Tuning a minibinder against a bacterial DUF2147 domain-containing protein

Target sequence: MRISDNRFFKSSSFAFLFLLTFISMPTLADLDGVKGVYLVDKSNQEQRVASIVLTPKGKGYLYSLHLDTEYFEDQFLSMRPFKCLMGGEQVLCYVDYPYTNQKYIEEGDLTSLEYDLLFLHKSPTEYGINLWNGIYYKLQLADGEIKGKLYELDMNLLSAPPEEGITRPITDDDIFEGDIDNQRFPELLIK

Starting binder: MLPLEEILEIVSEEAGDSTAGQLIAGRVVNEAERKGRKTMSKEEALAALDKLLEIARKYEARQ

Folding the sequences together gives this model.
Amino acid sequence: MRISDNRFFKSSSFAFLFLLTFISMPTLADLDGVKGVYLVDKSNQEQRVASIVLTPKGKGYLYSLHLDTEYFEDQFLSMRPFKCLMGGEQVLCYVDYPYTNQKYIEEGDLTSLEYDLLFLHKSPTEYGINLWNGIYYKLQLADGEIKGKLYELDMNLLSAPPEEGITRPITDDDIFEGDIDNQRFPELLIK
Amino acid sequence: MLPLEEILEIVSEEAGDSTAGQLIAGRVVNEAERKGRKTMSKEEALAALDKLLEIARKYEARQ
């Protein structure tokens, strides 16, 4: 009686499962490198606002975000200028997140990058800034791109530092669905 | 008593160049606006600013 048939069957099945495991790991390279960050208007026209460099680390990416200041104007709302996108019915002023941020993202957790993409909006004729006019882009991975949807945020949340041990002071309870039809840039895209 | 626009300039200058300082300066004025005020004394504004800046300094000391 030959035992070789059992060995071939077991070896073939084990090798086949091993190959399937190797084929299922393609996603890390999709974000590696330099990407553009775009705000997308209601007509699907894209306004570039930043570049981002993503470098694989562990199961995710370290990133470095670089605002494309040539598309912004300095607006002196006080003694310090803000970098603002002029034009349209809304002026959008970039808010550089002032607290500890890991600069790391992974599938299912893009919160670090969400904190680096905060804006305040104002009308072109308003003086100063109103902290309750915050914009928060909730991000998700989609086929090697990052897509964001606009939510509203009361930026007064950030006018005091987080409590000791808290690194994620903005939660889902702090953001609100806005009227997307009234927003200049209802979406964000990283590609 | 000064208009809130002038108060914002005063507290913004005192808060310094950081994003955190500018958000704190905005909060001083926005809280007065929420109460329906049009004016604020310089002393009142700087006192409110100093309380908020102390919290920010304690955060920096923990980092």

All structures and binding outcomes here come from computed models of the complex, not from measurements.

The starting binder is the first reference. Its T19 hydrogen-bonds to the target's D96 backbone and touches P98, A20 rests against target P98, and Q63 hydrogen-bonds to target T100. Would T19Y/A20L/Q63H disrupt predicted binding?

Result: No, predicted binding looks undisturbed, and the reference stays. Y19 lies against target P81, F82, V95 and D96, and L20 reaches target Y99, but H63 only grazes T100. Added nonpolar contact may offset the lost hydrogen bonds.

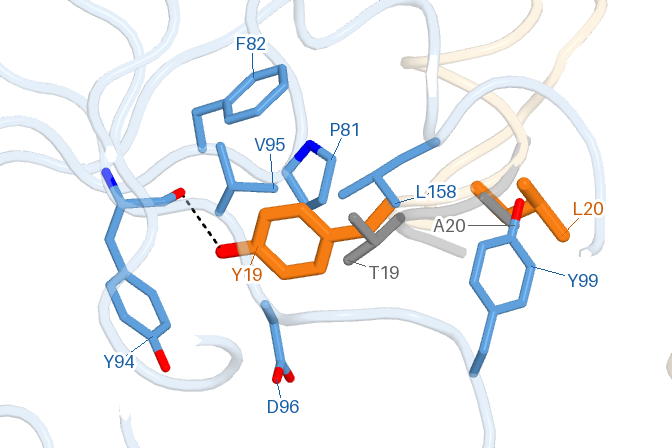
T19Y and A20L near target P81, F82, V95 and Y99, with old side chains gray, new ones orange and target residues blue. Dashes in these pictures mark polar contacts in a single prediction; only those that persist from model to model count as bonds in the text.

Binder L8 brushes target L77, Y127 and G128, R34 touches target W132 and forms a salt bridge with D154, and A56 grazes target P161. Is predicted binding better after L8I/R34E/A56R, or not?

Result: Not. It is predicted to be worse. I8 settles against target S78, and R56 gains nothing. E34 keeps W132 but cannot pair with the acidic D154, a plausible cost, though the changes are not separated.

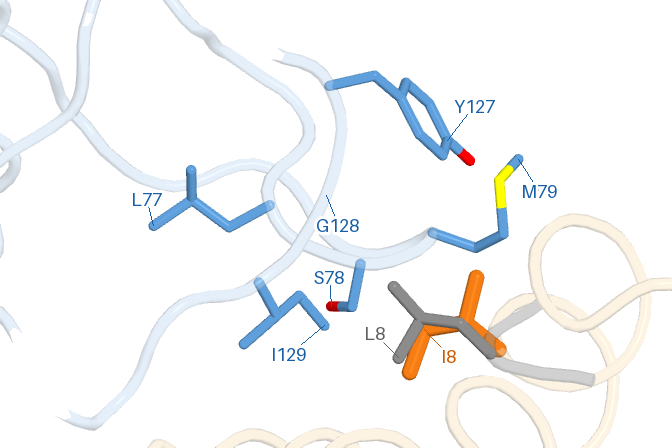
L8I beside target L77, S78, Y127 and G128.

Binder A20 sits against target P98, while I24 lightly touches target S159 and E33 skims target N130 and W132. Claim: A20I/I24H/E33D is a better predicted binder than the reference. Agree or disagree?

Result: Disagree; it is predicted to bind worse. I20 adds target Y99, H24 hydrogen-bonds to the target's S159 backbone, and D33 meets W132. These apparent gains do not explain the decline.

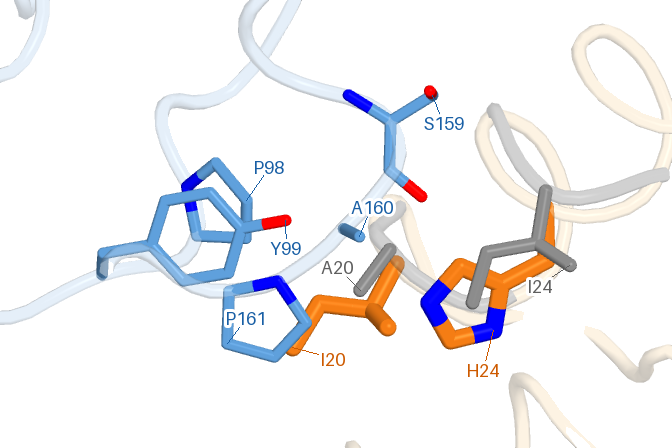
A20I and I24H with target P98, Y99 and S159.

Binder N30 bonds to the target's L131 backbone and touches W132. A56 grazes target P161, and Y59 lies against target Y99, P161 and P162 while hydrogen-bonding to T100. Will N30S/A56W/Y59W let the binder engage the modelled target more strongly?

Result: Yes, more strongly in the model, and this candidate becomes the reference. S30 keeps W132 and hydrogen-bonds to target N156. W59 gives up the T100 bonds but covers Y99 and P161, which W56 only brushes. A broad indole ring plausibly suits this tyrosine and proline surface, though no change can be credited alone.

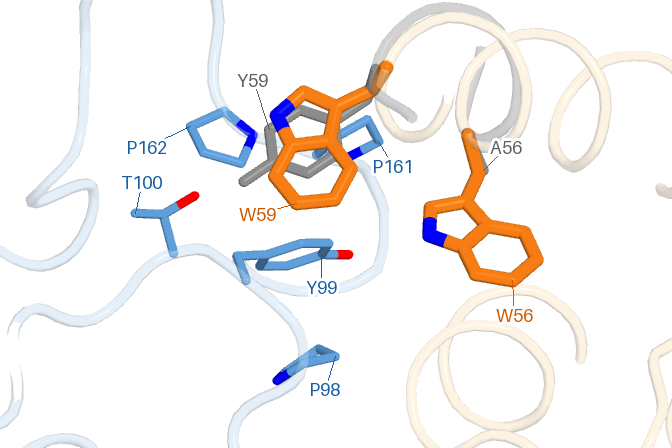
Y59W and A56W near target Y99, T100, P161 and P162.

In the new reference, binder E33 hydrogen-bonds to target W132. Any predicted binding penalty from E33R?

Result: Yes, a predicted penalty. R33 touches W132 and bonds to target N130 and the I129 backbone, but the bond to W132 is gone. Arginine cannot accept a hydrogen bond from the indole NH as glutamate can, and its new bonds apparently do not compensate.

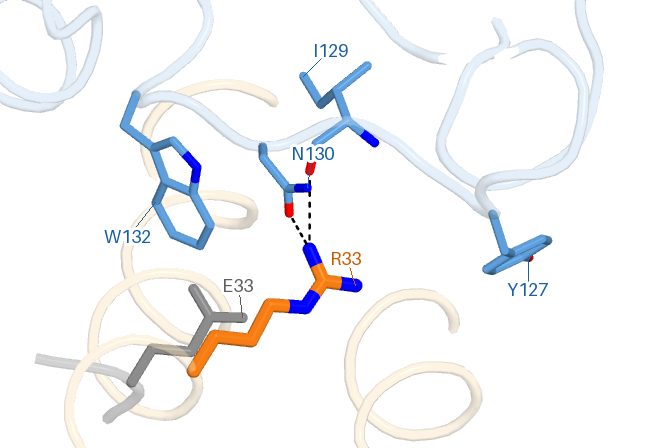
E33R beside target I129, N130 and W132.

Binder E5 rests on target Y127, D17 skims target R80, and Q22 lies against target R80 and F82. Would E5Y/D17N/Q22E disrupt predicted binding?

Result: Yes, predicted binding is severely disrupted. Y5 finds no lasting partner, N17 touches R80, and E22 keeps F82 while bonding to target S78. Losing Y127 or placing a charge against the nonpolar F82 could be responsible.

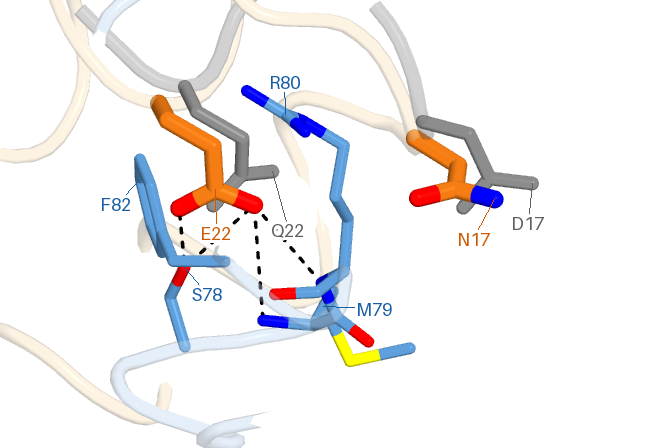
Q22E and D17N with target S78, R80 and F82.

Binder R27, on the second helix, leans on target S159. Is predicted binding better after R27M, or not?

Result: Not. The prediction is worse. M27 still touches S159, while binder L23 gains a backbone bond to that serine and loses target P98. Arginine's charged, hydrogen-bonding tip probably suits this polar spot better than methionine does.

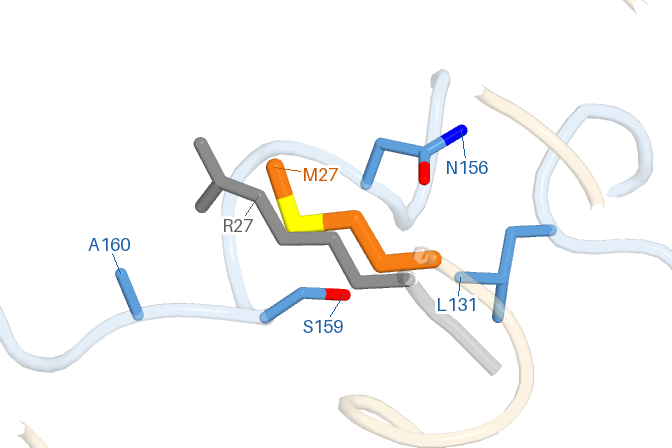
R27M near target N156, S159 and A160.

Binder E13 touches target M79, D17 skims target R80, and W56 brushes target Y99 and P161. Claim: E13R/D17E/W56H is a better predicted binder than the reference. Agree or disagree?

Result: Agree, it is predicted to bind better and becomes the reference. R13 has no persistent partner, E17 grazes target R80 and P81, and H56 brushes the same residues as W56. The contacts leave the gain unexplained, but position 56 seems not to need tryptophan's bulk.

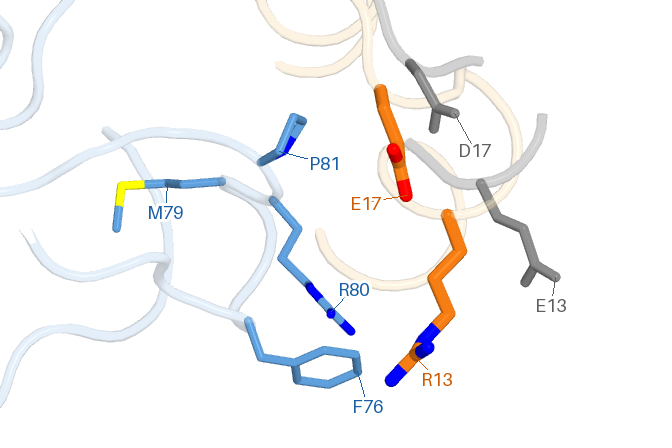
D17E and E13R near target M79, R80 and P81.

Binder A20 meets target P98, R34 now only skims target W132 and N156, and H56 brushes target Y99 and P161. Will A20S/R34D/H56W let the binder engage the modelled target more strongly?

Result: No, far less strongly by prediction. The model cannot place this candidate reliably, so there are no new contacts to read. W56 was tolerated earlier, which casts more suspicion on S20 or D34.

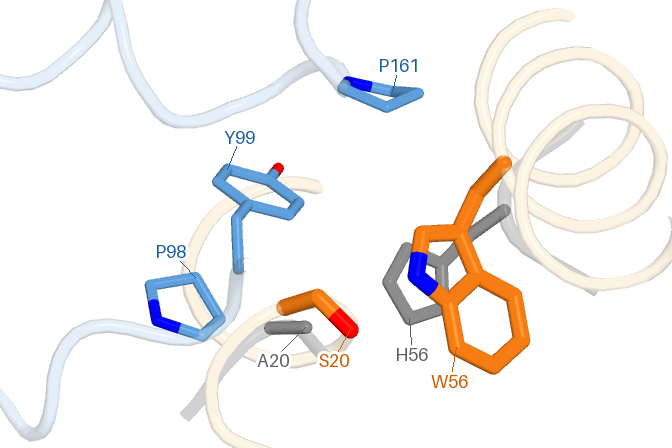
A20S and H56W with target P98, Y99 and P161.

On the binder's first helix, E5 rests on target Y127, L8 sits against target G128, and R13 has no regular partner. Any predicted binding penalty from E5Y/L8V/R13M?

Result: Yes, a penalty is predicted. Y5 and V8 only graze their partners, and M13 stays unengaged. Valine may be too short to reach the glycine well, loosening this helix's hold on the target loop.

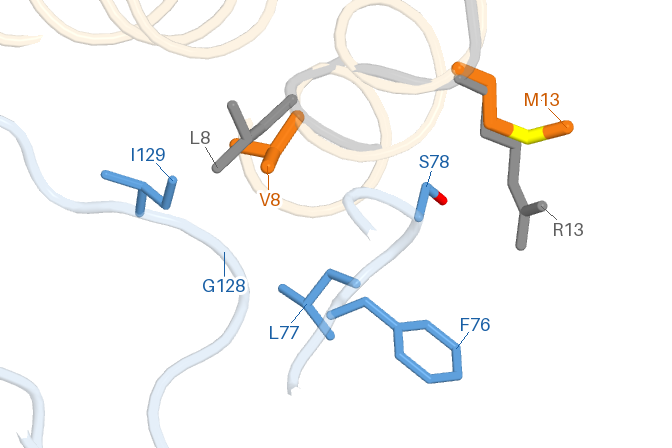
L8V and R13M near target L77, S78 and G128.

Binder A20 sets its methyl group against target P98. Would A20S alone disrupt predicted binding?

Result: Yes, predicted binding is badly disrupted. S20 still touches P98, though binder E33 loses its bond to target W132. A hydroxyl pressed against a nonpolar proline ring probably gives up water without gaining a partner, and serine also favors helices less than alanine. This change may account for much of the loss with A20S/R34D/H56W.

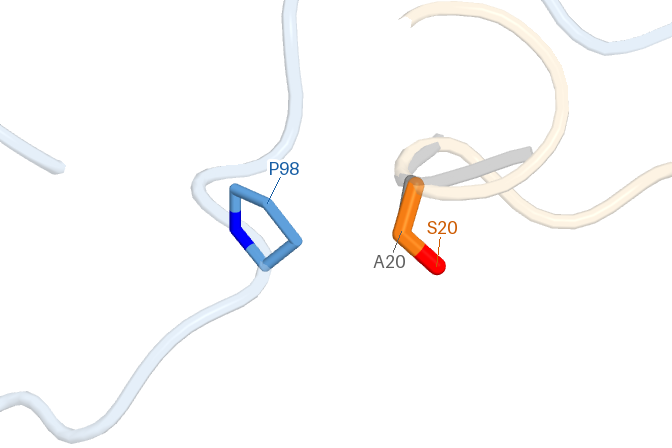
A20S beside target P98.

Binder E17 grazes target R80 and P81, A20 touches target P98, and S30 contacts target W132 and bonds to N156. Is predicted binding better after E17W/A20I/S30R, or not?

Result: Not. It is predicted to be far worse. W17 lies against target M79 and R80, I20 reaches target Y99, and R30 trades N156 for bonds to the target's Y127 and I129 backbone. Binder E33 again loses its W132 bond. The larger side chains add contacts but may crowd the fit.

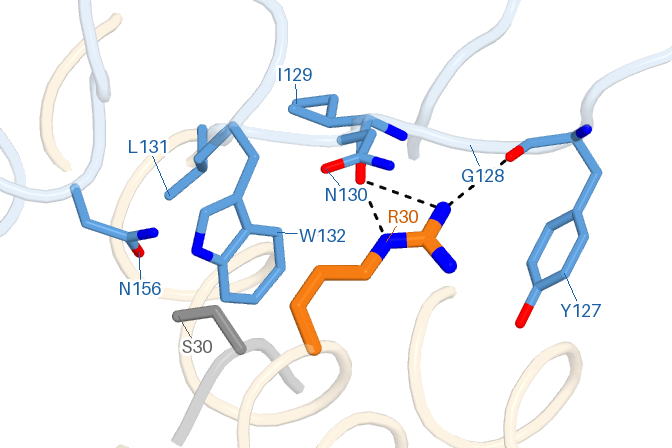
S30R among target Y127, I129, W132 and N156.

Binder I24 makes only glancing contact with target S159. Claim: I24H alone gives a better predicted binder than the reference. Agree or disagree?

Result: Agree, it is predicted to bind better and is the new reference. H24 hydrogen-bonds to the S159 backbone, which isoleucine's side chain cannot do. Binder L23 also settles against target P98, and I55 and H56 against target P161, suggesting that the bond helps seat both helices. The earlier loss with A20I/I24H/E33D therefore probably came from the other changes.

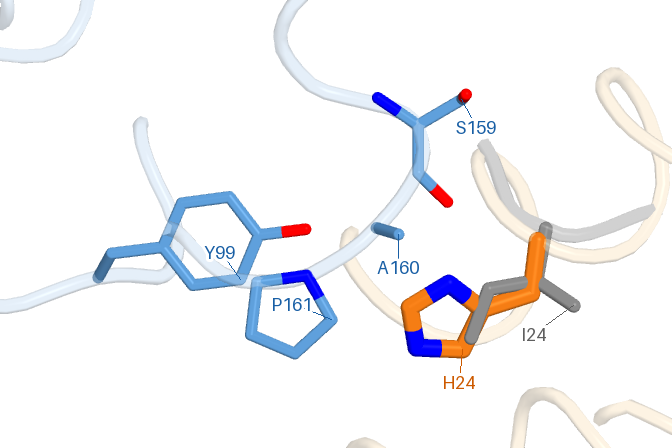
I24H with target S159, A160 and P161.

Binder E5 rests on target Y127, Q22 on target P81 and F82, and H56 on target Y99 and P161. Will E5D/Q22E/H56V let the binder engage the modelled target more strongly?

Result: No, much less strongly by prediction, and no trustworthy arrangement of the complex emerges. Both candidates carrying Q22E fare very poorly, hinting that a negative charge is unwelcome beside F82, but both also change position 5.

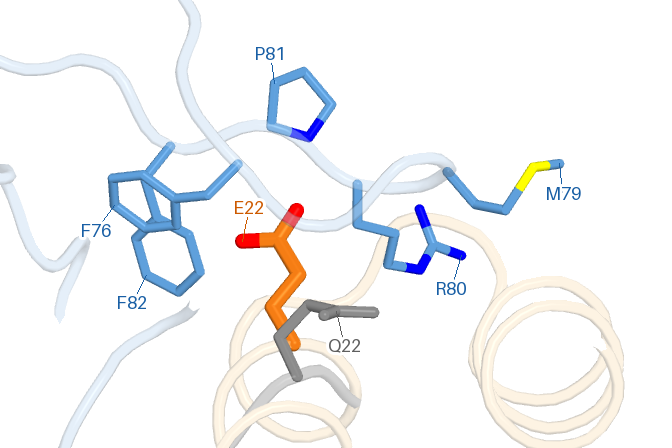
Q22E near target R80, P81 and F82.

Binder E5 touches target Y127, while in the following loop E17 meets target M79 and S18 skims target P81. Any predicted binding penalty from E5Q/E17M/S18E?

Result: Yes, a large predicted penalty. The binder's placement is too uncertain for contacts to explain it. Every candidate replacing E5 falls behind, although none tests that replacement alone.

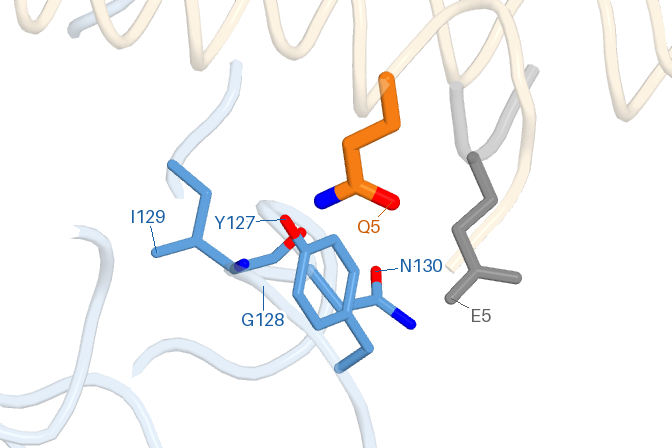
E5Q, laid onto the reference's pose, near target Y127 and G128.

Binder R27 now hydrogen-bonds to target S159 and lies along S159 and A160. Would R27Y disrupt predicted binding?

Result: Yes, predicted binding is disrupted. Y27 touches target N156 and S159 but loses the hydrogen bond and A160. The rigid ring seems unable to present a polar group where flexible arginine does.

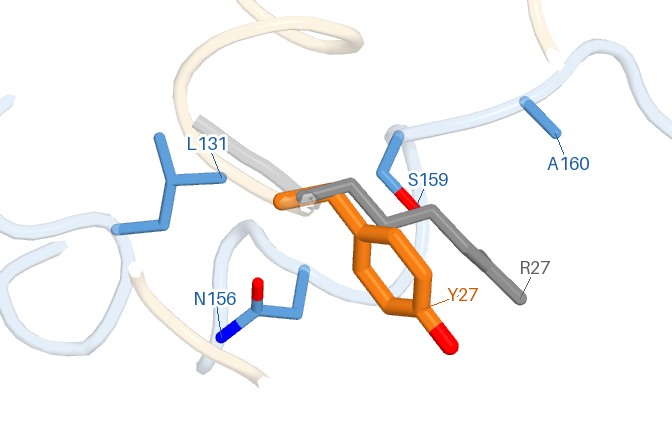
R27Y beside target N156, S159 and A160.

Binder E17 meets target M79, L23 nestles against target P98 and L158, and R27 bonds to target S159 and touches A160. Is predicted binding better after E17D/L23M/R27S, or not?

Result: Not. It is worse in the model. D17 forms a salt bridge with target R80, and M23 leaves P98 for target L131 and M155 while keeping L158. S27 retains a bond to S159 but loses arginine's broader contact, so length may matter here as well as polarity.

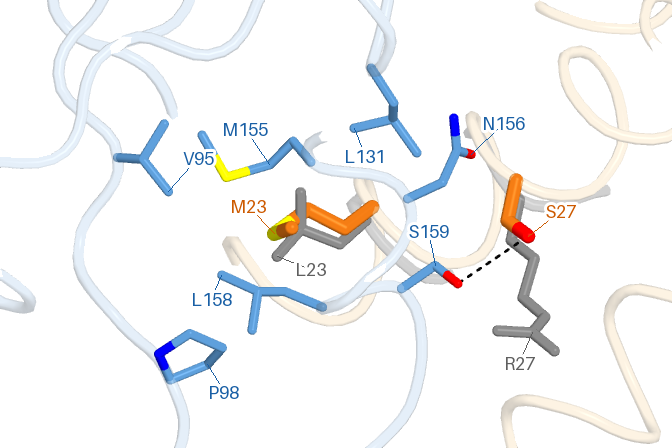
L23M and R27S with target P98, M155, L158 and S159.

The best design overall carries E13R/D17E/I24H/N30S/A56H/Y59W. It is predicted to bind far better than the starting binder, with a confidently modelled interface.

Final binder: MLPLEEILEIVSREAGESTAGQLHAGRVVSEAERKGRKTMSKEEALAALDKLLEIHRKWEARQ

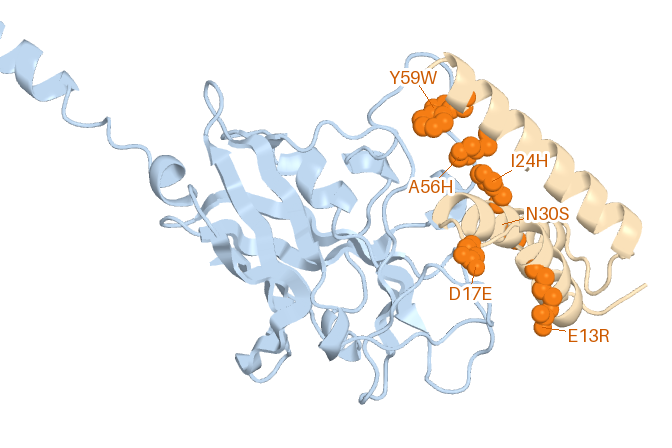
The final complex, with the target pale blue, the binder pale orange and side chains that differ from the start as orange spheres.

The predictions favor a second helix that matches the target residue by residue. Single changes give the clearest evidence: a small nonpolar A20 against target P98, H24 bonding to the target's S159 backbone, long polar R27 along S159 and A160, and glutamate rather than arginine at 33 near target W132.

With less certainty, they favor neutral Q22 by target P81 and F82, hydrophobic L23 against target P98 and L158, and small S30 bonding to target N156. On the third helix, I55, H56 and W59 cover the target's Y99 and P161 patch, where rings appear welcome. At the edges, binder E5 and L8 hold target Y127 and G128, E17 touches target M79, and R62 and Q63 meet target E164 and T100.

The predictions argue against serine at binder position 20 and methionine or tyrosine at 27. Combined changes also warn against acids at 22 or 34, replacing E5, and adding bulk merely to gain contacts.